Target, a DUF7079 domain-containing protein from Pseudomonas: MTNYPPLSPEDKTKIRCALADAFVDTAVDYAYIARQIQGYDIALVEDIFFSEVTAVCHWNAQTPIPPIWTGFDDEWLEAEIEETLRARRESWLKRNIDKLLVVWWRFRFKSFWLEIKNTALD

Starting nanobody (VHH), numbered sequentially along the chain: QVQLQESGGGLVQPGGSLRLSCAASGFTSDRYIDSWVRQAPGEGREWVSSISSSTGRTYYADSVKGRFTIARDNVKNTLYLLMDSLKSDDTAVYYCARADIYFGLLSWGQGTQVTVSS

Predicted starting complex, target first:
């Protein structure tokens, strides 16, 4: 249980959109991402990164050629994350498969997160 | 694994119109992004447009906004790019691509040539 109240919908959107920039095809602006997540519980931000953002954005980082998107649309990102969360709520099987995938994504995309976290802590 | 086949390219005069098609077959999850990407001679690939399977929302590069329309026919499992007000700058090989959001798999078609020339 966190020591903070739940994030507002506005704060969730801000954090999600900032973290999605880690998956763009162009050079990632980690300083920008770090500024957007300052003032939030870093453990909560990490959970959002691997459990929500990575789930819908990892596909863009998995192909070396060619880059498709240089930035994620905010409305697309929110809609895809909410669909992911809905599917986890409605299906025990999907929820448990996604738990295993999050373990894998925490391993696979650890360097992405560490760059964000280390920039934010500087 | 999904297989993608583009068609509908050709030679058109500036100001003209063309419709590209991309027929999809094979297996994919129900959550994917379909995209059009183009490559002009001697240049890198340029993203053109995308459509989300789950939300139906469409997205366009600034260079084509207002002139191109992406659409998908779910019954035929076919992606379209309706191109209006074509310019010489639009000359390129156009590829369709499907990114399976859930499994993170990206599939490409073989491309169709569009040439805009007077």
């Amino acid at each position: 249980m966190t020591n903070y109240p739940p994030l507002s919908p506005e704060d969730k959107t801000k954090i999600r959109c900032a973290l999605a920039d880690a998956f763009v095809d162009t050079a990632v602006d980690y300083a920008y991402i770090a500024r957007q997540i300052q003032g939030y519980d870093i453990a909560l931000v990490e959970d959002i990164f691997f459990s929500e953002v990575t789930a819908v954005c990892h596909w863009n980082a998995q192909t070396p050629i060619p880059p498709i998107w240089t930035g994620f649309d905010d409305e697309w990102l929110e809609a895809e994350i909410e669909e992911t969360l809905r599917a986890r709520r409605e299906s025990w099987l999907k929820r448990n498969i996604d738990k295993l995938l999050v373990v894998w994504w925490r391993f696979r995309f650890k360097s992405f997160w560490l760059e964000i976290k280390n920039t934010a802590l500087d | 694994q999904v297989q993608l086949q583009e068609s509908g390219g050709g030679l058109v005069q500036p100001g003209g119109s063309l419709r590209l098609s991309c027929a999809a077959s094979g297996f994919t999850s129900d959550r994917y992004i379909d995209s059009w990407v183009r490559q002009a001679p001697g240049e890198g690939r340029e993203w053109v447009s995308s459509i989300s399977s789950s939300t139906g929302r469409t997205y366009y590069a600034d260079s084509v906004k207002g002139r191109f329309t992406i659409a998908r026919d779910n019954v035929k499992n076919t992606l379209y790019l309706l191109m209006d007000s074509l310019k010489s700058d639009d000359t390129a090989v156009y590829y369709c691509a499907r990114a399976d959001i859930y499994f993170g798999l990206l599939s490409w078609g073989q491309g169709t040539q569009v040439t805009v020339s007077s």

All structures here were predicted, and the binding outcomes were computed from them rather than measured.

## Candidate 1: R31->Y

With R31->Y in CDR1, the nanobody was predicted to bind far worse than the starting design, which remained the template. The arginine had formed a salt bridge with target E80 and hydrogen bonds to the E80 backbone and T84. The tyrosine variant could not be placed reliably on the target. A neutral ring probably could not replace a positive charge beside this glutamate.

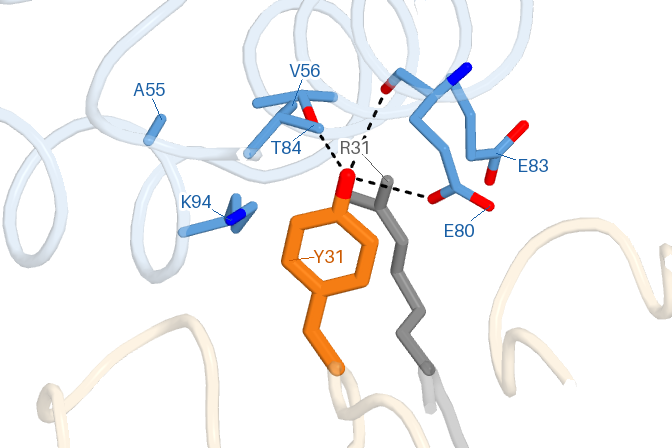
R31->Y near target E80, E83 and T84, with the old side chain in gray, the new one in orange and target residues in blue. Throughout, dashed lines are the polar contacts of just the one model drawn; the discussion ignores those that don't recur across predictions.

## Candidate 2: S52->L

The CDR2 change S52->L reduced predicted binding. Serine had donated a hydrogen bond to target E80, whereas leucine gave no dependable model of the complex. Leucine is larger and has no hydroxyl, so it may have been a poor fit for a tight, polar spot.

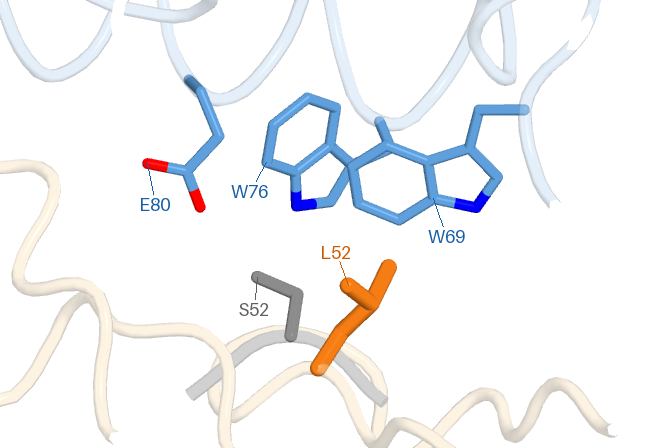
S52->L with target W69, W76 and E80.

## Candidate 3: T55->K

Predicted binding was essentially unchanged by T55->K in CDR2, and the change was not kept. Threonine had rested against target A79, while the lysine found no lasting partner. Elsewhere, binder Y102 gained a backbone hydrogen bond to target H58. Position 55 seemed able to accommodate a long, flexible side chain without profiting from it.

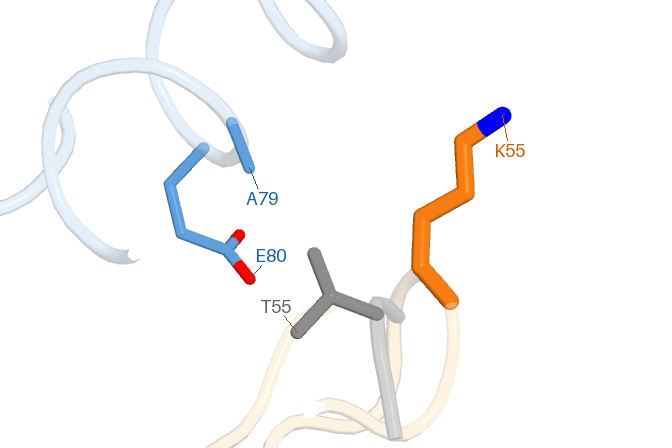
T55->K beside target A79 and E80.

## Candidate 4: I101->Y

The CDR3 change I101->Y improved predicted binding, and this candidate became the template. Isoleucine had packed against target V56 and W59, with a backbone hydrogen bond to H58. Tyrosine kept the H58 and W59 contacts and traded V56 for E80, which it both touched and hydrogen-bonded.

Binder T55 also engaged target E80, and binder Y102 gained a backbone hydrogen bond to target W105, while binder I33 lost contact with target W76. In this setting, the added polar contacts may have outweighed the lost packing.

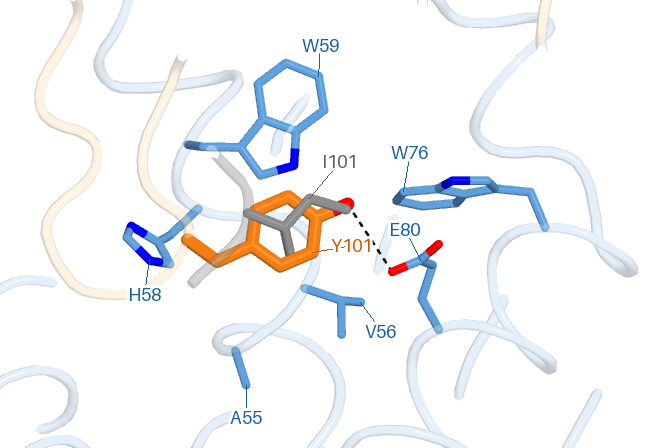
I101->Y among target V56, H58, W59 and E80.

## Candidate 5: S52->Y

S52->Y was predicted to bind far worse than the new template. The serine had still been hydrogen-bonded to target E80, and with tyrosine no convincing binding arrangement emerged. Tyrosine also carries a hydroxyl, but at the far end of a bulky ring, which suggested that space was limiting here.

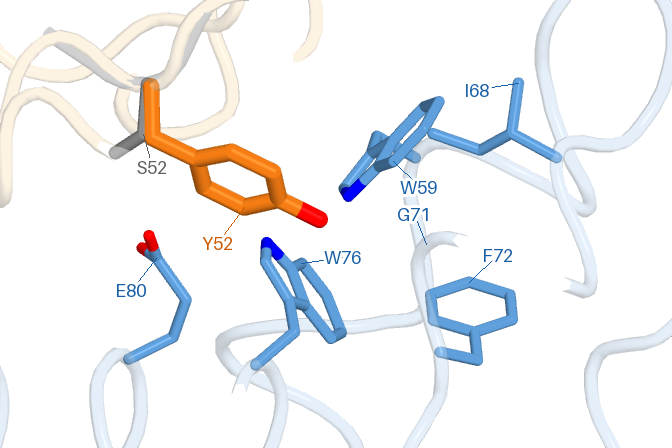
S52->Y laid onto the template's pose, with target W59, W76 and E80.

## Candidate 6: R57->Y + L106->F

Together, R57->Y + L106->F improved predicted binding, and both were carried forward alongside Y101. In CDR2, R57 had lain against target E75 and A79, and tyrosine extended that contact to W76. In CDR3, phenylalanine covered the same target loop residues as leucine had: T63, P64 and I65.

Binder I33 and W47 gained packing against target W69, as did binder R45 against target I65, while binder Y59 lost its contact with target W76. The broad aromatic rings may have covered the surface more fully, but neither change was tested alone, so the credit could not be divided.

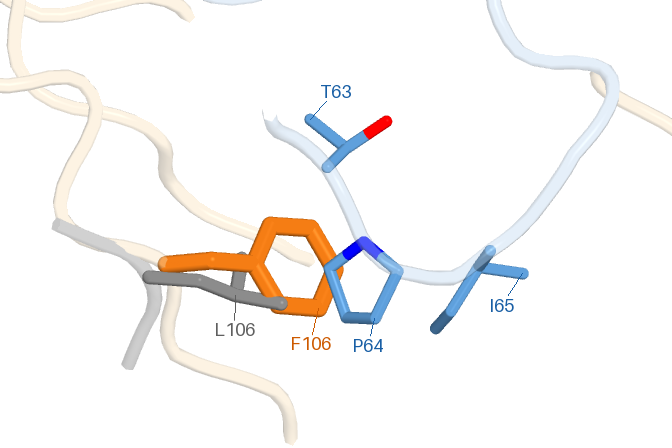
L106->F against target T63, P64 and I65.

## Candidate 7: S52->R

Predicted binding fell sharply with S52->R. The template's serine had hydrogen-bonded to target E80, but the arginine variant had no well-defined position on the target. Although arginine could in principle pair with that glutamate, its length probably could not be accommodated, in line with the leucine and tyrosine results.

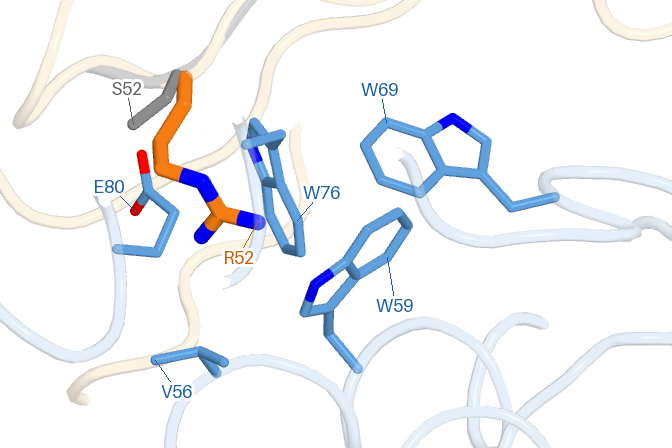
S52->R superimposed on the template's pose, near target W59, W69, W76 and E80.

## Candidate 8: Y102->I

The candidate carrying Y102->I in CDR3 was predicted to bind much worse. Tyrosine had packed against target L101, and the model with isoleucine was too uncertain to assign contacts. Hydrophobic character alone was apparently insufficient, as a short, branched side chain lacks the reach, flat face and hydroxyl of tyrosine.

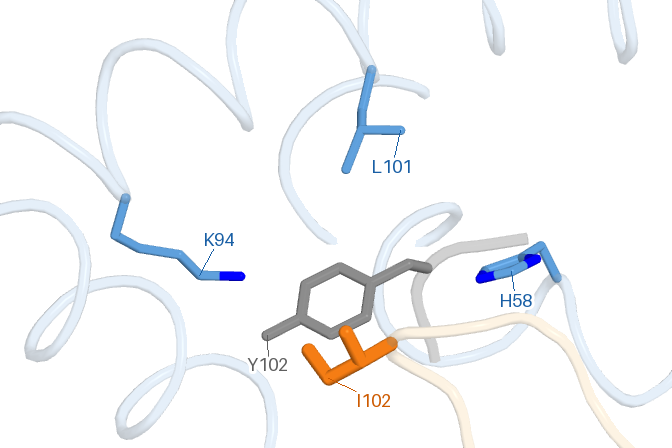
Y102->I with target H58, K94 and L101.

## Candidate 9: Y102->P

Y102->P greatly reduced predicted binding. It removed the ring that had met target L101, and no reliable complex was obtained. Proline also restricts the backbone and may have distorted CDR3, although loss of the tyrosine side chain was the simpler explanation for both variants at this position.

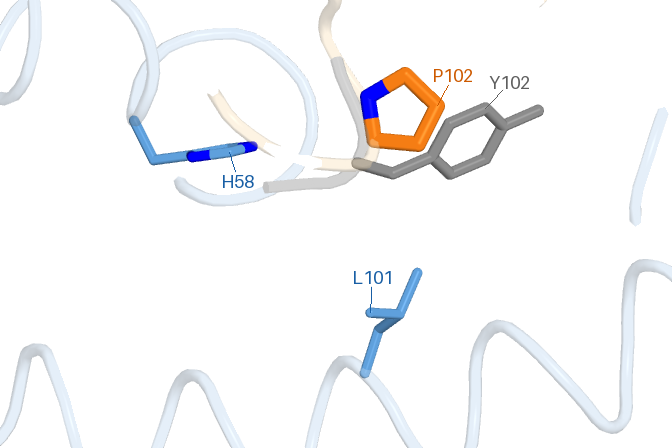
Y102->P near target H58 and L101.

## Candidate 10: S52->T

With S52->T, the nanobody was predicted to bind far worse. Threonine leaned against target W76 instead of hydrogen-bonding to E80. Binder S50 lost its hydrogen bond to target W69, and binder framework residues R45 and W47 lost their packing against target I65 and W69, respectively. New contacts between binder Y102 and target D98 did not compensate. Even an extra methyl group at position 52 seemed enough to shift how the nanobody sat.

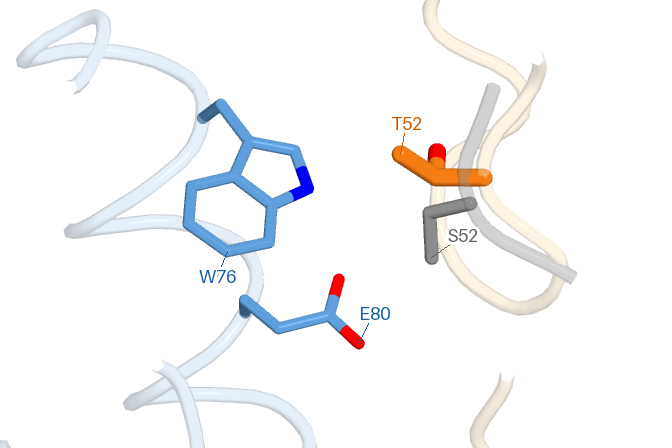
S52->T beside target W76 and E80.

## Candidate 11: R31->F

A large reduction in predicted binding followed R31->F. Phenylalanine could supply neither the arginine's salt bridge to target E80 nor its hydrogen bonds to E80 and T84, and the variant's placement was uncertain. Taken with the tyrosine result, this suggested that the site called for a charged hydrogen-bond donor rather than bulk.

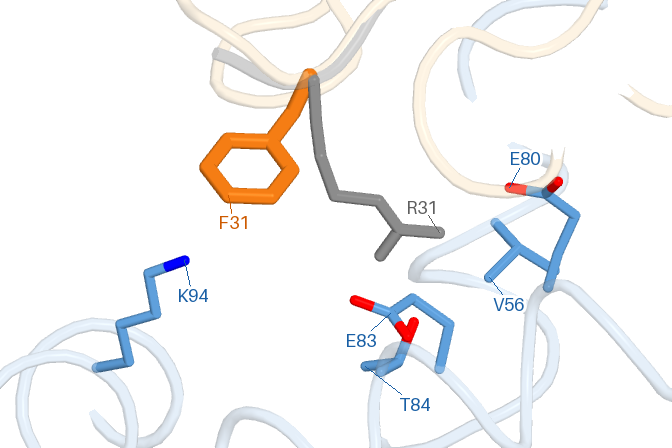
R31->F laid onto the template's pose, with target E80, E83, T84 and K94.

## Candidate 12: F103->N

F103->N in CDR3 left predicted binding much reduced. Phenylalanine had sat against target L101 and W104 and made a backbone hydrogen bond to Q62. With asparagine, the prediction did not settle on a trustworthy complex. A small polar amide was probably a poor cover for that hydrophobic patch.

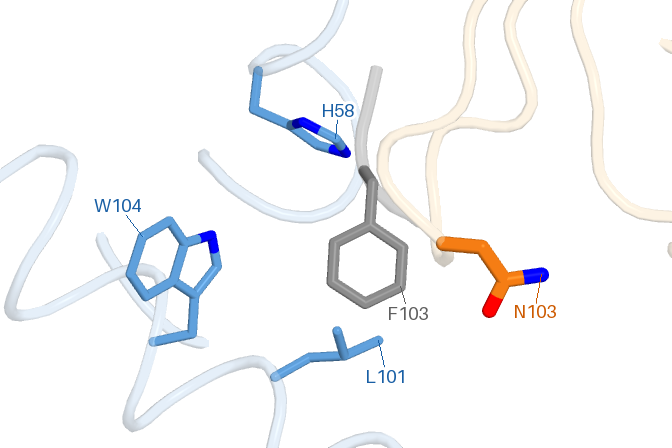
F103->N with target H58, L101 and W104.

## Candidate 13: R31->Q + Y101->L

The pair R31->Q + Y101->L was predicted to bind far worse than the template. Glutamine kept the hydrogen bond to target T84 but lost the salt bridge to E80 and the bond to its backbone. Leucine retained only the packing against target W59, giving up the tyrosine's contacts with V56, H58 and E80.

Binder D30 also lost a salt bridge to target K94, binder S50 lost its hydrogen bond to target W69, and binder I33 moved from target W69 to W76. The missing charge at position 31 was a plausible cause, but the effects of the two changes could not be separated.

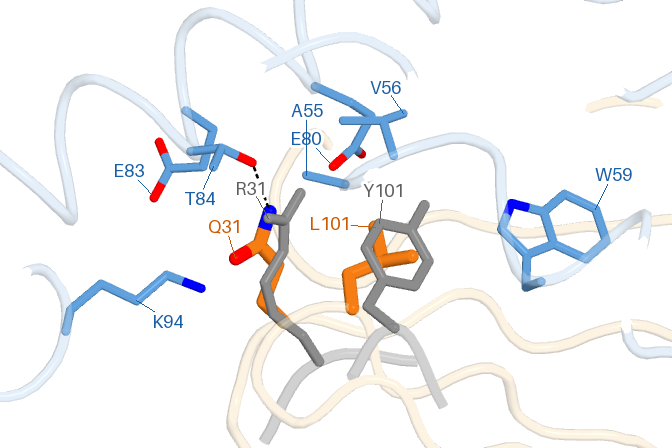
R31->Q + Y101->L among target V56, W59, E80 and T84.

## Candidate 14: Y101->I

Y101->I, which restored the starting residue, improved predicted binding and gave the new template, with Y57 and F106 retained. Isoleucine kept the packing against target V56 and W59 and the backbone hydrogen bond to H58, and exchanged E80 for W76.

Binder I33 and T55 also gained packing against target W76, and binder S52 switched its hydrogen bond there from E80. Binder T55 lost its bond to target E80, and binder D30 its salt bridge to target K94. Closer packing around W76 may have outweighed these losses. Since tyrosine had been favored before Y57 and F106 were present, the preference at position 101 appeared to depend on the rest of the interface.

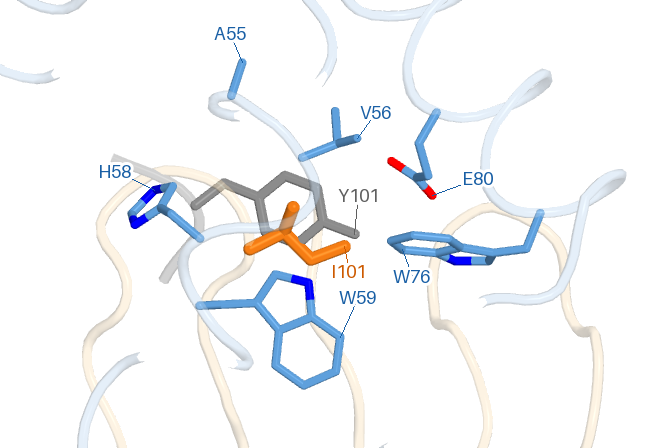
Y101->I with target V56, H58, W59, W76 and E80.

## Candidate 15: S50->Y

Predicted binding was greatly reduced by S50->Y in CDR2. Serine had both touched and hydrogen-bonded to target W69, whereas tyrosine packed against W69 and W76 without that bond. Binder S52 and T55 shifted from target W76 back to E80, and binder Y59 lost contact with target W69. The large ring probably disturbed its neighbors' fit around these tryptophans.

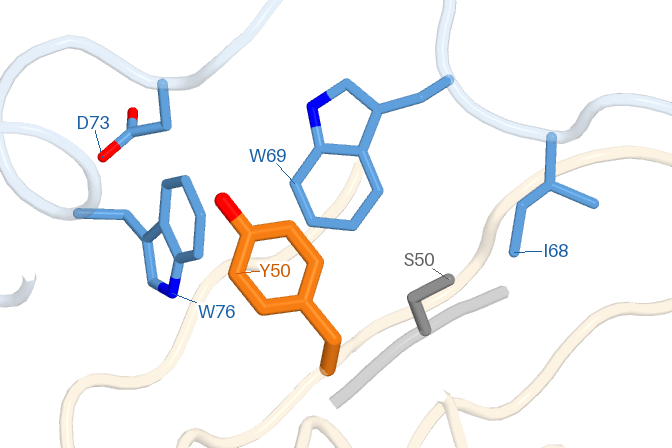
S50->Y near target I68, W69, D73 and W76.

## Candidate 16: S50->L

The S50->L candidate was predicted to bind much worse. Leucine still touched target W69 but could not hydrogen-bond to it. Binder I33 lost contact with that tryptophan, and binder S52 and T55 left target W76 for E80 and A79, respectively. A regained salt bridge between binder D30 and target K94 did not make up the difference. Both variants at position 50 pointed to a need for a small hydroxyl-bearing side chain.

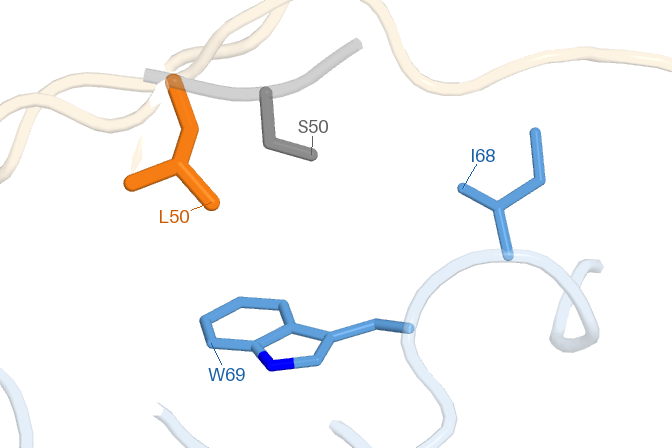
S50->L beside target I68 and W69.

## Overall best design

Candidate 14 ranked highest. It differed from the starting design by R57->Y + L106->F and was predicted to bind far better, with a confidently modelled interface.

Its sequence: QVQLQESGGGLVQPGGSLRLSCAASGFTSDRYIDSWVRQAPGEGREWVSSISSSTGYTYYADSVKGRFTIARDNVKNTLYLLMDSLKSDDTAVYYCARADIYFGLFSWGQGTQVTVSS

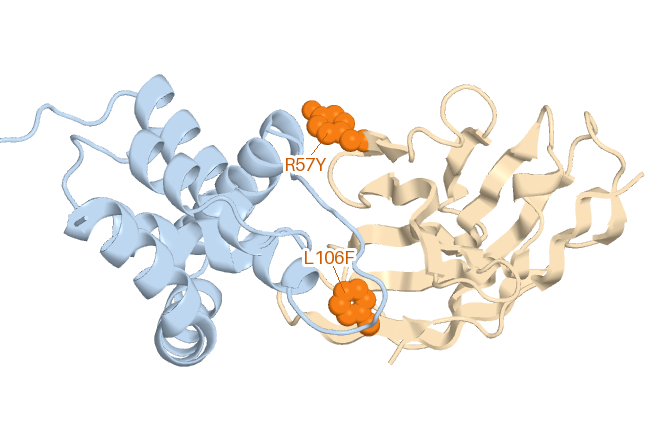
The whole final complex, with the target in pale blue, the binder in pale orange and the side chains from R57->Y + L106->F as orange spheres.

## What this target wants from a binder

The predictions favored hydrophobic packing around target W59, W69 and W76, supported by polar contacts to E80. On the binder, arginine was preferred at position 31, where it engaged target E80 and T84. Serine was preferred at 50 and 52, where it hydrogen-bonded to target W69 and W76 in the final model. Position 101 packed against target W59, with isoleucine ahead of tyrosine once binder Y57 and F106 were present.

Aromatic side chains were favored around this center. Binder Y102 and F103 covered target L101, and Y102 also hydrogen-bonded to target R88, K94 and D98 in the final model. Binder Y57 and F106, favored as a pair, met the target's helix at E75 and W76 and its loop at T63 and P64, respectively.

The predictions argued against removing the charge at binder position 31, enlarging either serine (even to threonine at 52), or giving up the rings at 102 and 103. Lysine at 55 was tolerated but brought no predicted gain.